# Recognition of a Hahella DUF3015 protein by a minibinder

The target was a DUF3015 domain-containing protein from Hahella.

Target sequence: MAKICLLTGLLMTLSACQVTRTKVSLEPSSQPLLARNHNPDTDTILAYRDRWCGVSDKARHQAMENFDQDTVPSRFEQLLIASCEPELYPGKMAIAVKSLQQEGREMPTSVENFTSLLAVFSESQQFHLNEIGKLQKKLDQTIQAISDIEEGISQRKEEVKP

Starting binder: MSKLSLDFLERLLGNPAIVGNEKAIDIVLKIVLENDKDGEPKKALIKAYVKLKKNYSPQVAKIIKSKMEEKLGKELVEEVES

The predicted pose of the binder on its target:
């Protein structure tokens, strides 16, 4: 009785520790996913992304700055974070995509697929940002032209006022 | 449980940048096929299409349906669509 209970308790303790260690290694941290899991599957990537999407905006913003190295693990981490709110990180997402696509070394298929999908998002986003920039330029030019006309009108009024 | 859920696939198929780009649709199908262990991701993709197809142009809807039939099988697409 006592010897059997001790063996059962020890086995349960070992199993719990192993499960706990595996779970902790998949949380967002200062180390990139790809430094801790060199060949994640798609479900692992998406679950890890969901963890980043569940943390605060401040934590994601800080992480975007912390992972700003030109390495595959760092750029892929930025890409995961950016995917949560792509409107907030258009420049960082575009840099991360470009860096990952220029990598000459093979990446896991899951990483390549996720990167390629977000590259489509990034290209569409850059196109729209460029179009917005063109419209803002036209607006500024119109405002400047109106200001020049108003200045010319005021100058003529001063010349007529003796 | 697979992260390739109906909700996730609806977000992808609801994005004009994805459905307006055949290469992006091919990538989505590749992801589903590579990670489908029990048939549920394939069904979820077809359900997402059925839910969203009225929002697509006829040309886009036809392209997506054609690609799903080619990669997932016509019988499955018809079963879930009905």
């Amino acid at each position: 009785m006592a010897k059997i209970c001790l063996l059962t308790g020890l086995l349960m303790t070992l199993s719990a520790c192993q499960v706990t260690r595996t779970k902790v290694s998949l949380e967002p941290s200062s180390q990139p996913l790809l430094a801790r899991n060199h060949n994640p599957d798609t479900d692992t990537i998406l679950a890890y992304r969901d963890r980043w999407c569940g943390v605060s905006d401040k934590a994601r913003h800080q992480a975007m700055e912390n992972f700003d190295q030109d390495t595959v693990p760092s750029r892929f981490e930025q890409l995961l974070i950016a995917s949560c709110e792509p409107e907030l990180y258009p420049g960082k997402m575009a840099i991360a995509v470009k860096s990952l696509q220029q990598e000459g070394r093979e990446m896991p298929t899951s990483v390549e697929n996720f990167t390629s999908l977000l590259a489509v998002f990034s290209e569409s986003q850059q196109f729209h940002l460029n179009e917005i920039g063109k419209l803002q330029k036209k607006l500024d030019q119109t405002i400047q032209a109106i200001s020049d006309i108003e200045e010319g009108i005021s100058q003529r009024k001063e010349e007529v006022k003796p | 449980m697979s992260k390739l859920s109906l909700d996730f696939l609806e977000r992808l198929l609801g994005n004009p940048a994805i459905v307006g780009n055949e290469k992006a649709i091919d990538i989505v199908l590749k992801i589903v096929l590579e990670n489908d262990k029990d048939g549920e991701p394939k069904k979820a993709l077809i359900k997402a299409y059925v839910k969203l197809k009225k929002n697509y142009s006829p040309q886009v809807a036809k392209i997506i349906k054609s690609k799903m039939e080619e990669k997932l099988g016509k019988e499955l697409v018809e079963e879930v669509e009905s």

All structures and binding changes described here were predicted by computation rather than measured.

## The binder's first helix

In trial 1, R11M and I64F together tightened the binder's predicted hold on the target. R11, on helix 1, had lacked a stable partner, whereas M11 lay against target P86 and F121, nonpolar rings well suited to a flexible, hydrophobic side chain. Position 64, on helix 5, made no lasting contact before or after. The pose also shifted: binder K3 left target D43 and L46, while binder S2 and S5 formed hydrogen bonds to target D50. Methionine was the likelier contributor, although neither mutation was tested alone. This variant became the reference, the best design so far and the basis for the next comparison.

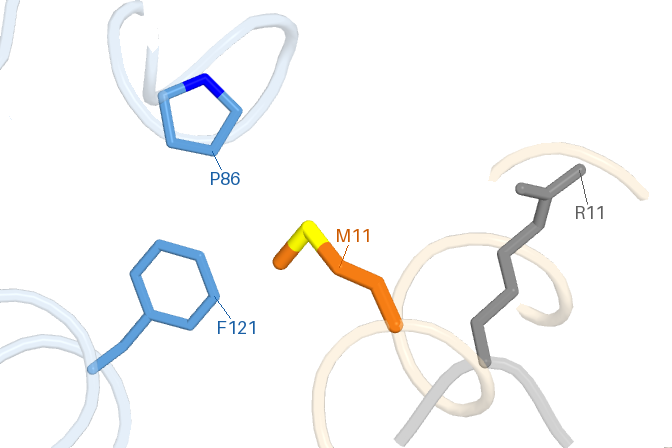
R11M beside target P86 and F121, with the old side chain in gray, the new one in orange and target residues in blue. Each close-up shows one of several predicted models, with close polar atoms joined by dashes; the text goes by what most predictions agree on, which may be fewer bonds.

Trial 2 introduced L4F near the start of helix 1, and it hurt predicted binding. Phenylalanine kept leucine's backbone hydrogen bond to target R49 and its contact with D50, and reached further to C53 and G54. These added contacts did not explain the loss, and the mutation was dropped.

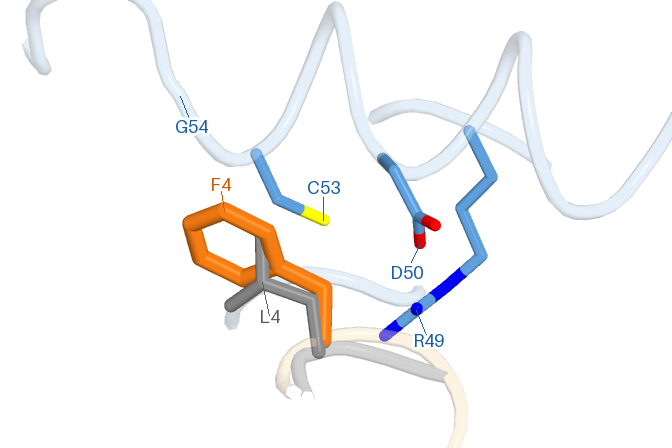
L4F beside target R49, D50, C53 and G54.

For M1E and L12F in trial 3, the prediction was a large loss. Binder residue 1 merely traded a glancing contact with target L46 for one with D43. Binder L12 had grazed target L117 and F121, while F12 pressed against both and L118. Meanwhile, binder S2, L4 and S5 lost interactions with target D50, suggesting that the bulky ring or the new negative charge had displaced the start of the helix. The reference stood.

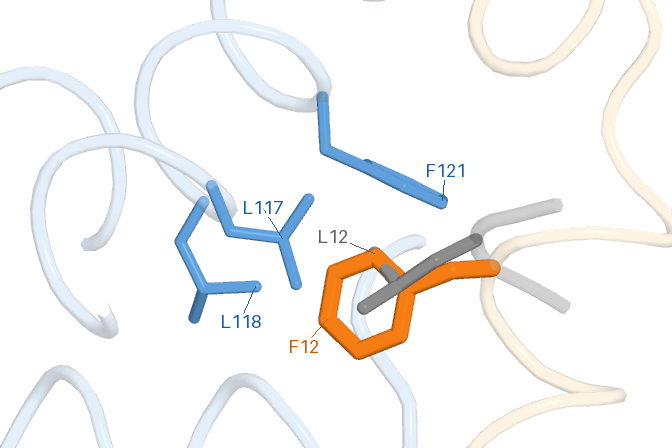
L12F beside target L117, L118 and F121.

## Helices 1 and 3 around target T42, L46 and L117

In trial 4, N35V on helix 3 made the modelled hold tighter. Asparagine had hydrogen-bonded to target D43, whereas valine nestled against T42 and D43. Nearby, binder E34 gained a hydrogen bond to target T42. An exposed hydrogen bond competes with water, so exchanging one for compact nonpolar packing plausibly paid off. This variant became the reference.

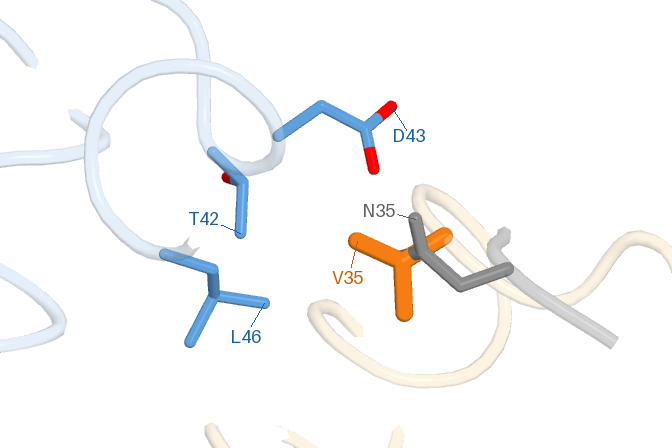
N35V beside target T42, D43 and L46.

Trial 5 returned to helix 1 with L12M, which weakened computed binding. Methionine turned leucine's light contacts with target L117, L118 and F121 into full ones, but binder I27 lost its place on L117. As with phenylalanine, a longer side chain here may have disturbed neighbouring packing. L12 was retained.

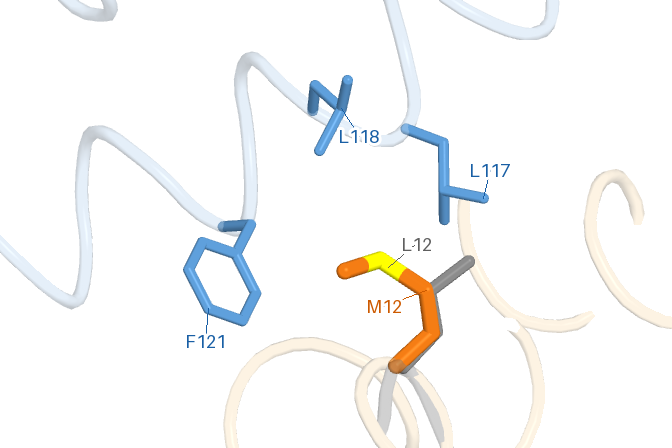
L12M beside target L117, L118 and F121.

The prediction for trial 6, combining L4F, V28F and E34K, was a loss. Binder L4 had engaged target R49, D50 and C53, but F4 now found no stable partner. On helix 3, F28 touched target L117 as valine had, and K34 rested on target T42 without glutamate's hydrogen bond. L4F had already been unfavorable alone, but its share here could not be separated. None of these mutations was kept.

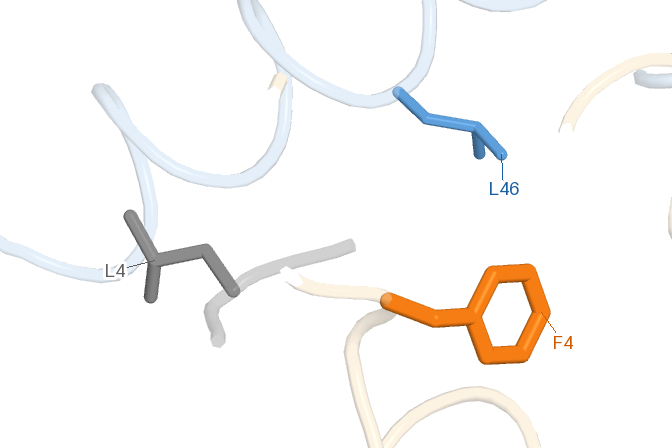
L4F near target L46, with the old binder superimposed on the new pose.

In trial 7, F8A left the predicted hold far looser. From helix 1, the phenylalanine ring had reached target L46, R49, F114 and L118; with alanine, the binder could not be placed reliably. A methyl group presumably could not fill this largely hydrophobic site, which pointed to F8 as an anchor. The reference was unchanged.

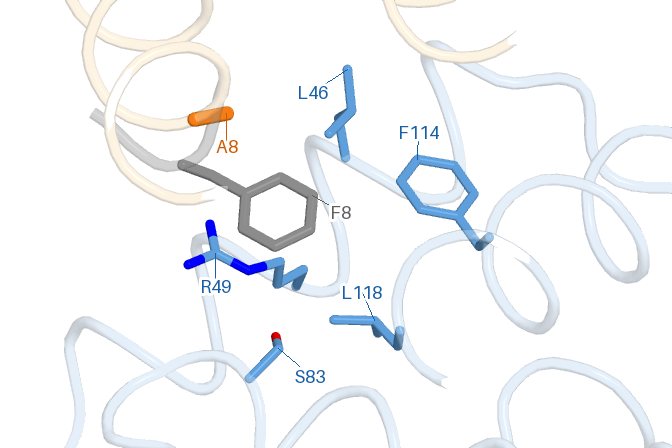
F8A among target L46, R49, S83, F114 and L118, with the variant superimposed on the earlier pose.

Trial 8 placed I31K on helix 3, and it badly hurt expected binding. Isoleucine had rested against target T42, while the lysine variant gave no trustworthy bound arrangement. A likely cause was the cost of drawing a charged group out of water into the interface. I31 stayed.

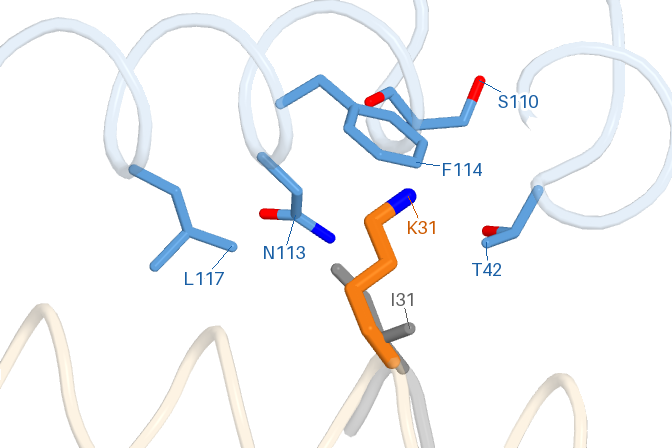
I31K near target T42, N113, F114 and L117, with the variant superimposed on the earlier pose.

For S5M, M11L and I27T in trial 9, the computed result was a large loss. Binder S5 had hydrogen-bonded to target D50, whereas M5 leaned on target L46. Binder L11 kept target F121 but lost methionine's contact with P86. On helix 3, T27 still met target N113 and L117, though with a smaller, more polar side chain. Any of these changes could have contributed, and all were discarded.

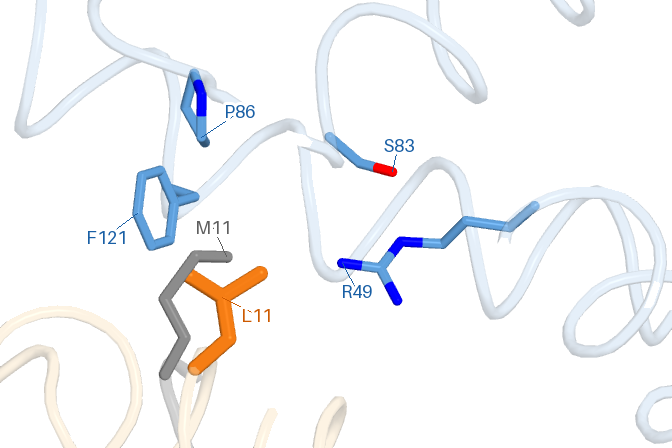
M11L near target R49, S83, P86 and F121.

## The edges near target D50, S124 and T42

In trial 10, L4Y, A17G and P41M tightened the predicted hold. Tyrosine preserved leucine's interactions with target R49, D50 and C53 and added G54. On helix 2, A17 had only brushed target V120 and S124, whereas G17 made a backbone hydrogen bond to S124. On helix 4, M41 grazed target L46, where proline had made no lasting contact.

Binder N15 also gained a hydrogen bond to the backbone of target F121, and binder P16 met target H128, although binder S5 let go of target D50. Removing alanine's methyl group may have allowed helix 2 to approach more closely. All three mutations entered the new reference.

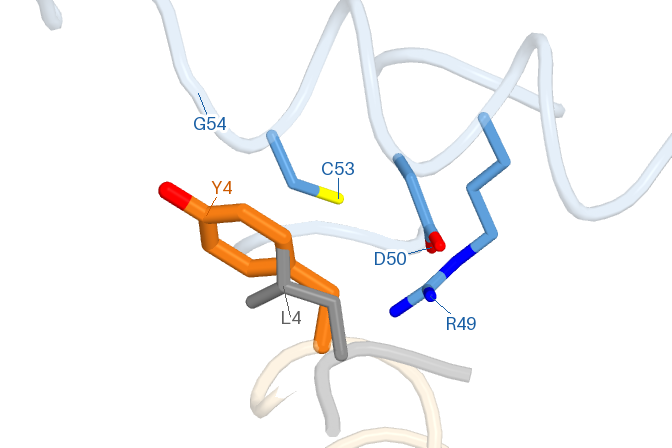
L4Y beside target R49, D50, C53 and G54.

Trial 11 made N15L in the loop before helix 2, and it greatly weakened modelled binding. Asparagine had lain against target F121 while hydrogen-bonding to its backbone and to target S124. Leucine, similar in size but lacking the amide, kept only the packing. The hydrogen bonds therefore appeared important here, unlike the one given up at binder position 35. N15 was retained.

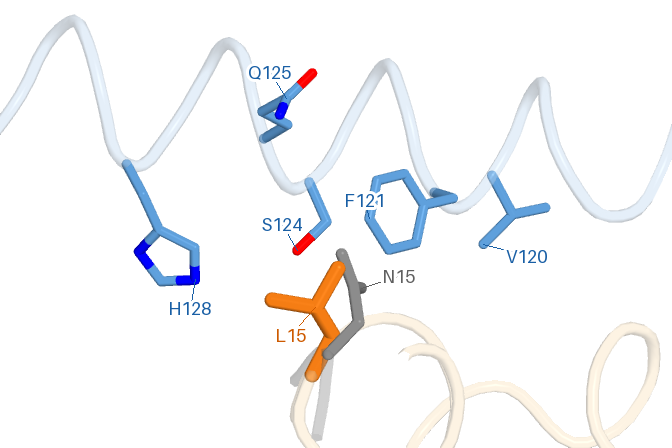
N15L beside target V120, F121, S124, Q125 and H128.

The prediction for E34Q in trial 12 was essentially no change. Glutamine preserved the hydrogen bond from helix 3 to target T42 and added some packing there, suggesting that the negative charge was dispensable. The reference kept E34.

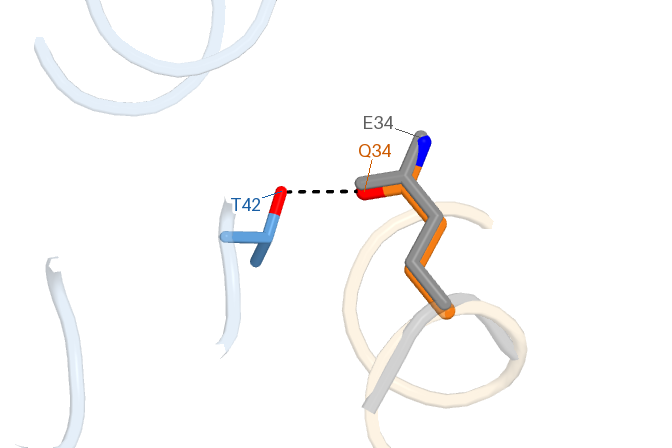
E34Q beside target T42.

In trial 13, Y4T, G17P and K30R left the computed hold much looser. Of tyrosine's partners, T4 retained only target D50. Binder P17 touched target S124 but lost glycine's hydrogen bond, consistent with proline's lack of a backbone NH. Binder N15 lost its hydrogen bonds too, and P16 parted from target H128. On helix 3, R30 hydrogen-bonded to target N113, which lysine had only skimmed. Disruption around helix 2 plausibly outweighed that addition, and the reference stood.

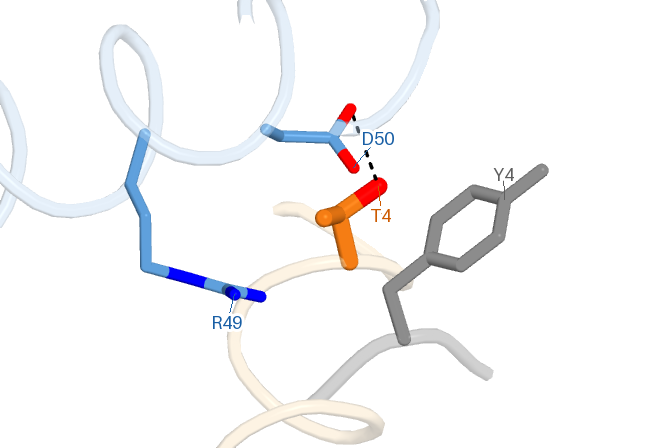
Y4T near target R49 and D50, with the old binder superimposed on the new pose.

Trial 14 tested the reversion Y4L, which made little difference to predicted binding. Leucine stayed against target D50 and C53, without the G54 contact or the backbone hydrogen bond to R49. Those interactions thus seemed optional, and the gain in trial 10 probably owed more to A17G, P41M or both. Y4 remained in the reference.

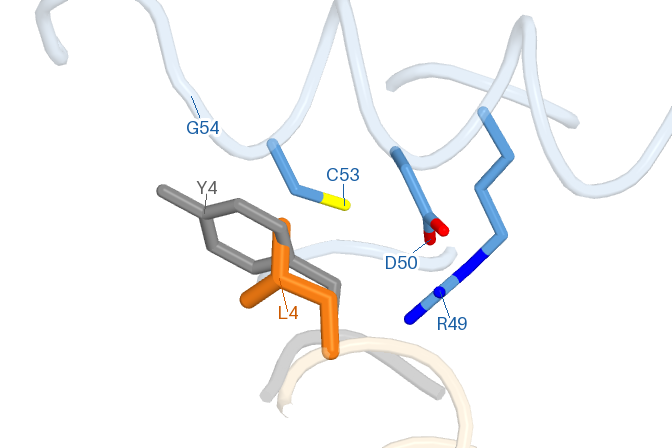
Y4L beside target R49, D50, C53 and G54.

## The nonpolar surface around target F114 and F121

For F8V, L12V and E34L in trial 15, the prediction was a large loss. In the reference, binder F8 met target L46, R49 and F114, binder L12 met target L117, and binder E34 hydrogen-bonded to target T42. The variant had no dependable pose to compare. Shrinking F8 was a likely cause, given the alanine result, though the other mutations may have contributed. None was kept.

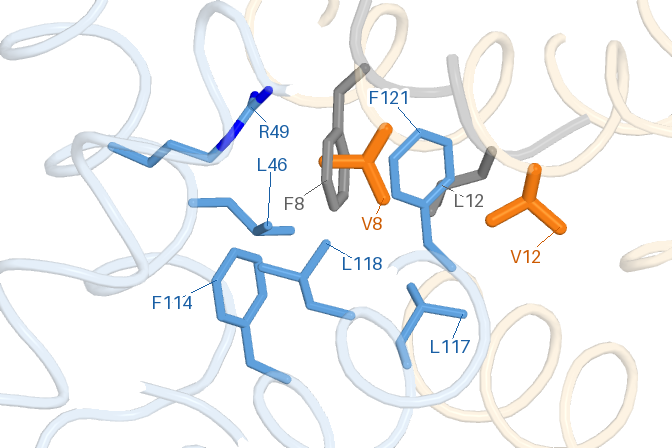
F8V and L12V near target L46, R49, F114, L117, L118 and F121.

In trial 16, M11S and I18L made the expected hold far looser. Serine lost methionine's contact with target P86 and scarcely reached F121. On helix 2, L18 kept target V120 but gave up isoleucine's contacts with L117 and F121. Both mutations reduced coverage of the same hydrophobic surface, which probably accounted for the result. The reference again stood.

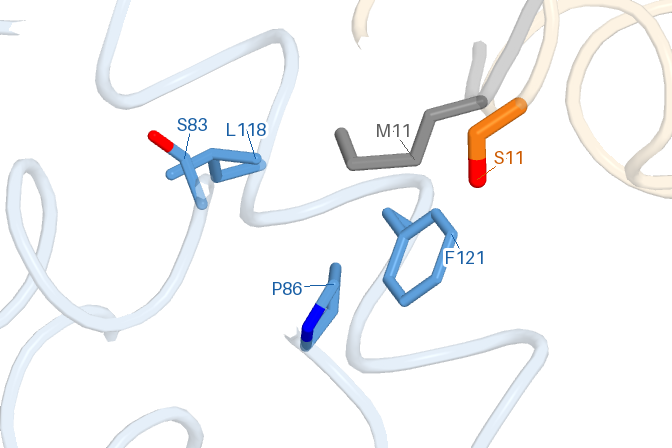
M11S near target S83, P86, L118 and F121.

## The interface as a whole

The best design came from trial 10 and carried L4Y, R11M, A17G, N35V, P41M and I64F. It was predicted to bind far better than the starting binder, with a confidently modelled interface.

Final binder: MSKYSLDFLEMLLGNPGIVGNEKAIDIVLKIVLEVDKDGEMKKALIKAYVKLKKNYSPQVAKIFKSKMEEKLGKELVEEVES

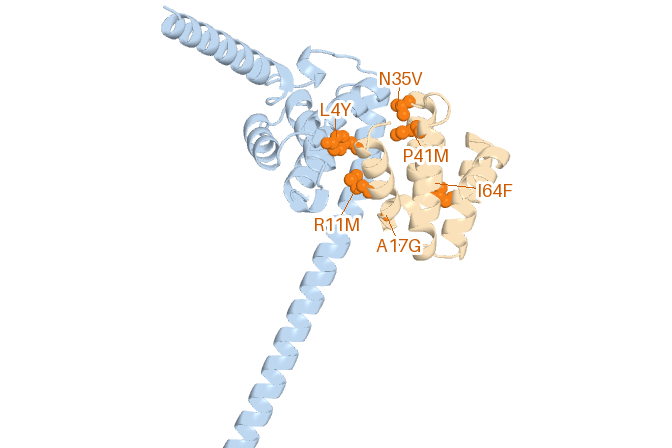
The final complex, with the target in pale blue, the binder in pale orange and side chains that differ from the start as orange spheres.

The predictions favored a hydrophobic binder face: a large aromatic at position 8 against target L46 and F114, and, on evidence from combined mutations, M11 and I18 around target F121. Leucine was preferred at binder position 12, and nonpolar I31 and V35 suited the surface near target T42. Around this face, they favored hydrogen bonds from binder N15 to target F121 and S124, probably helped by glycine at position 17. Binder position 34 accepted glutamate or glutamine, and position 4 tyrosine or leucine.

The predictions disfavored shrinking binder F8, placing lysine at position 31, or removing the amide at position 15. They also went against phenylalanine at position 4 and longer side chains at position 12, even when those residues touched more of the target.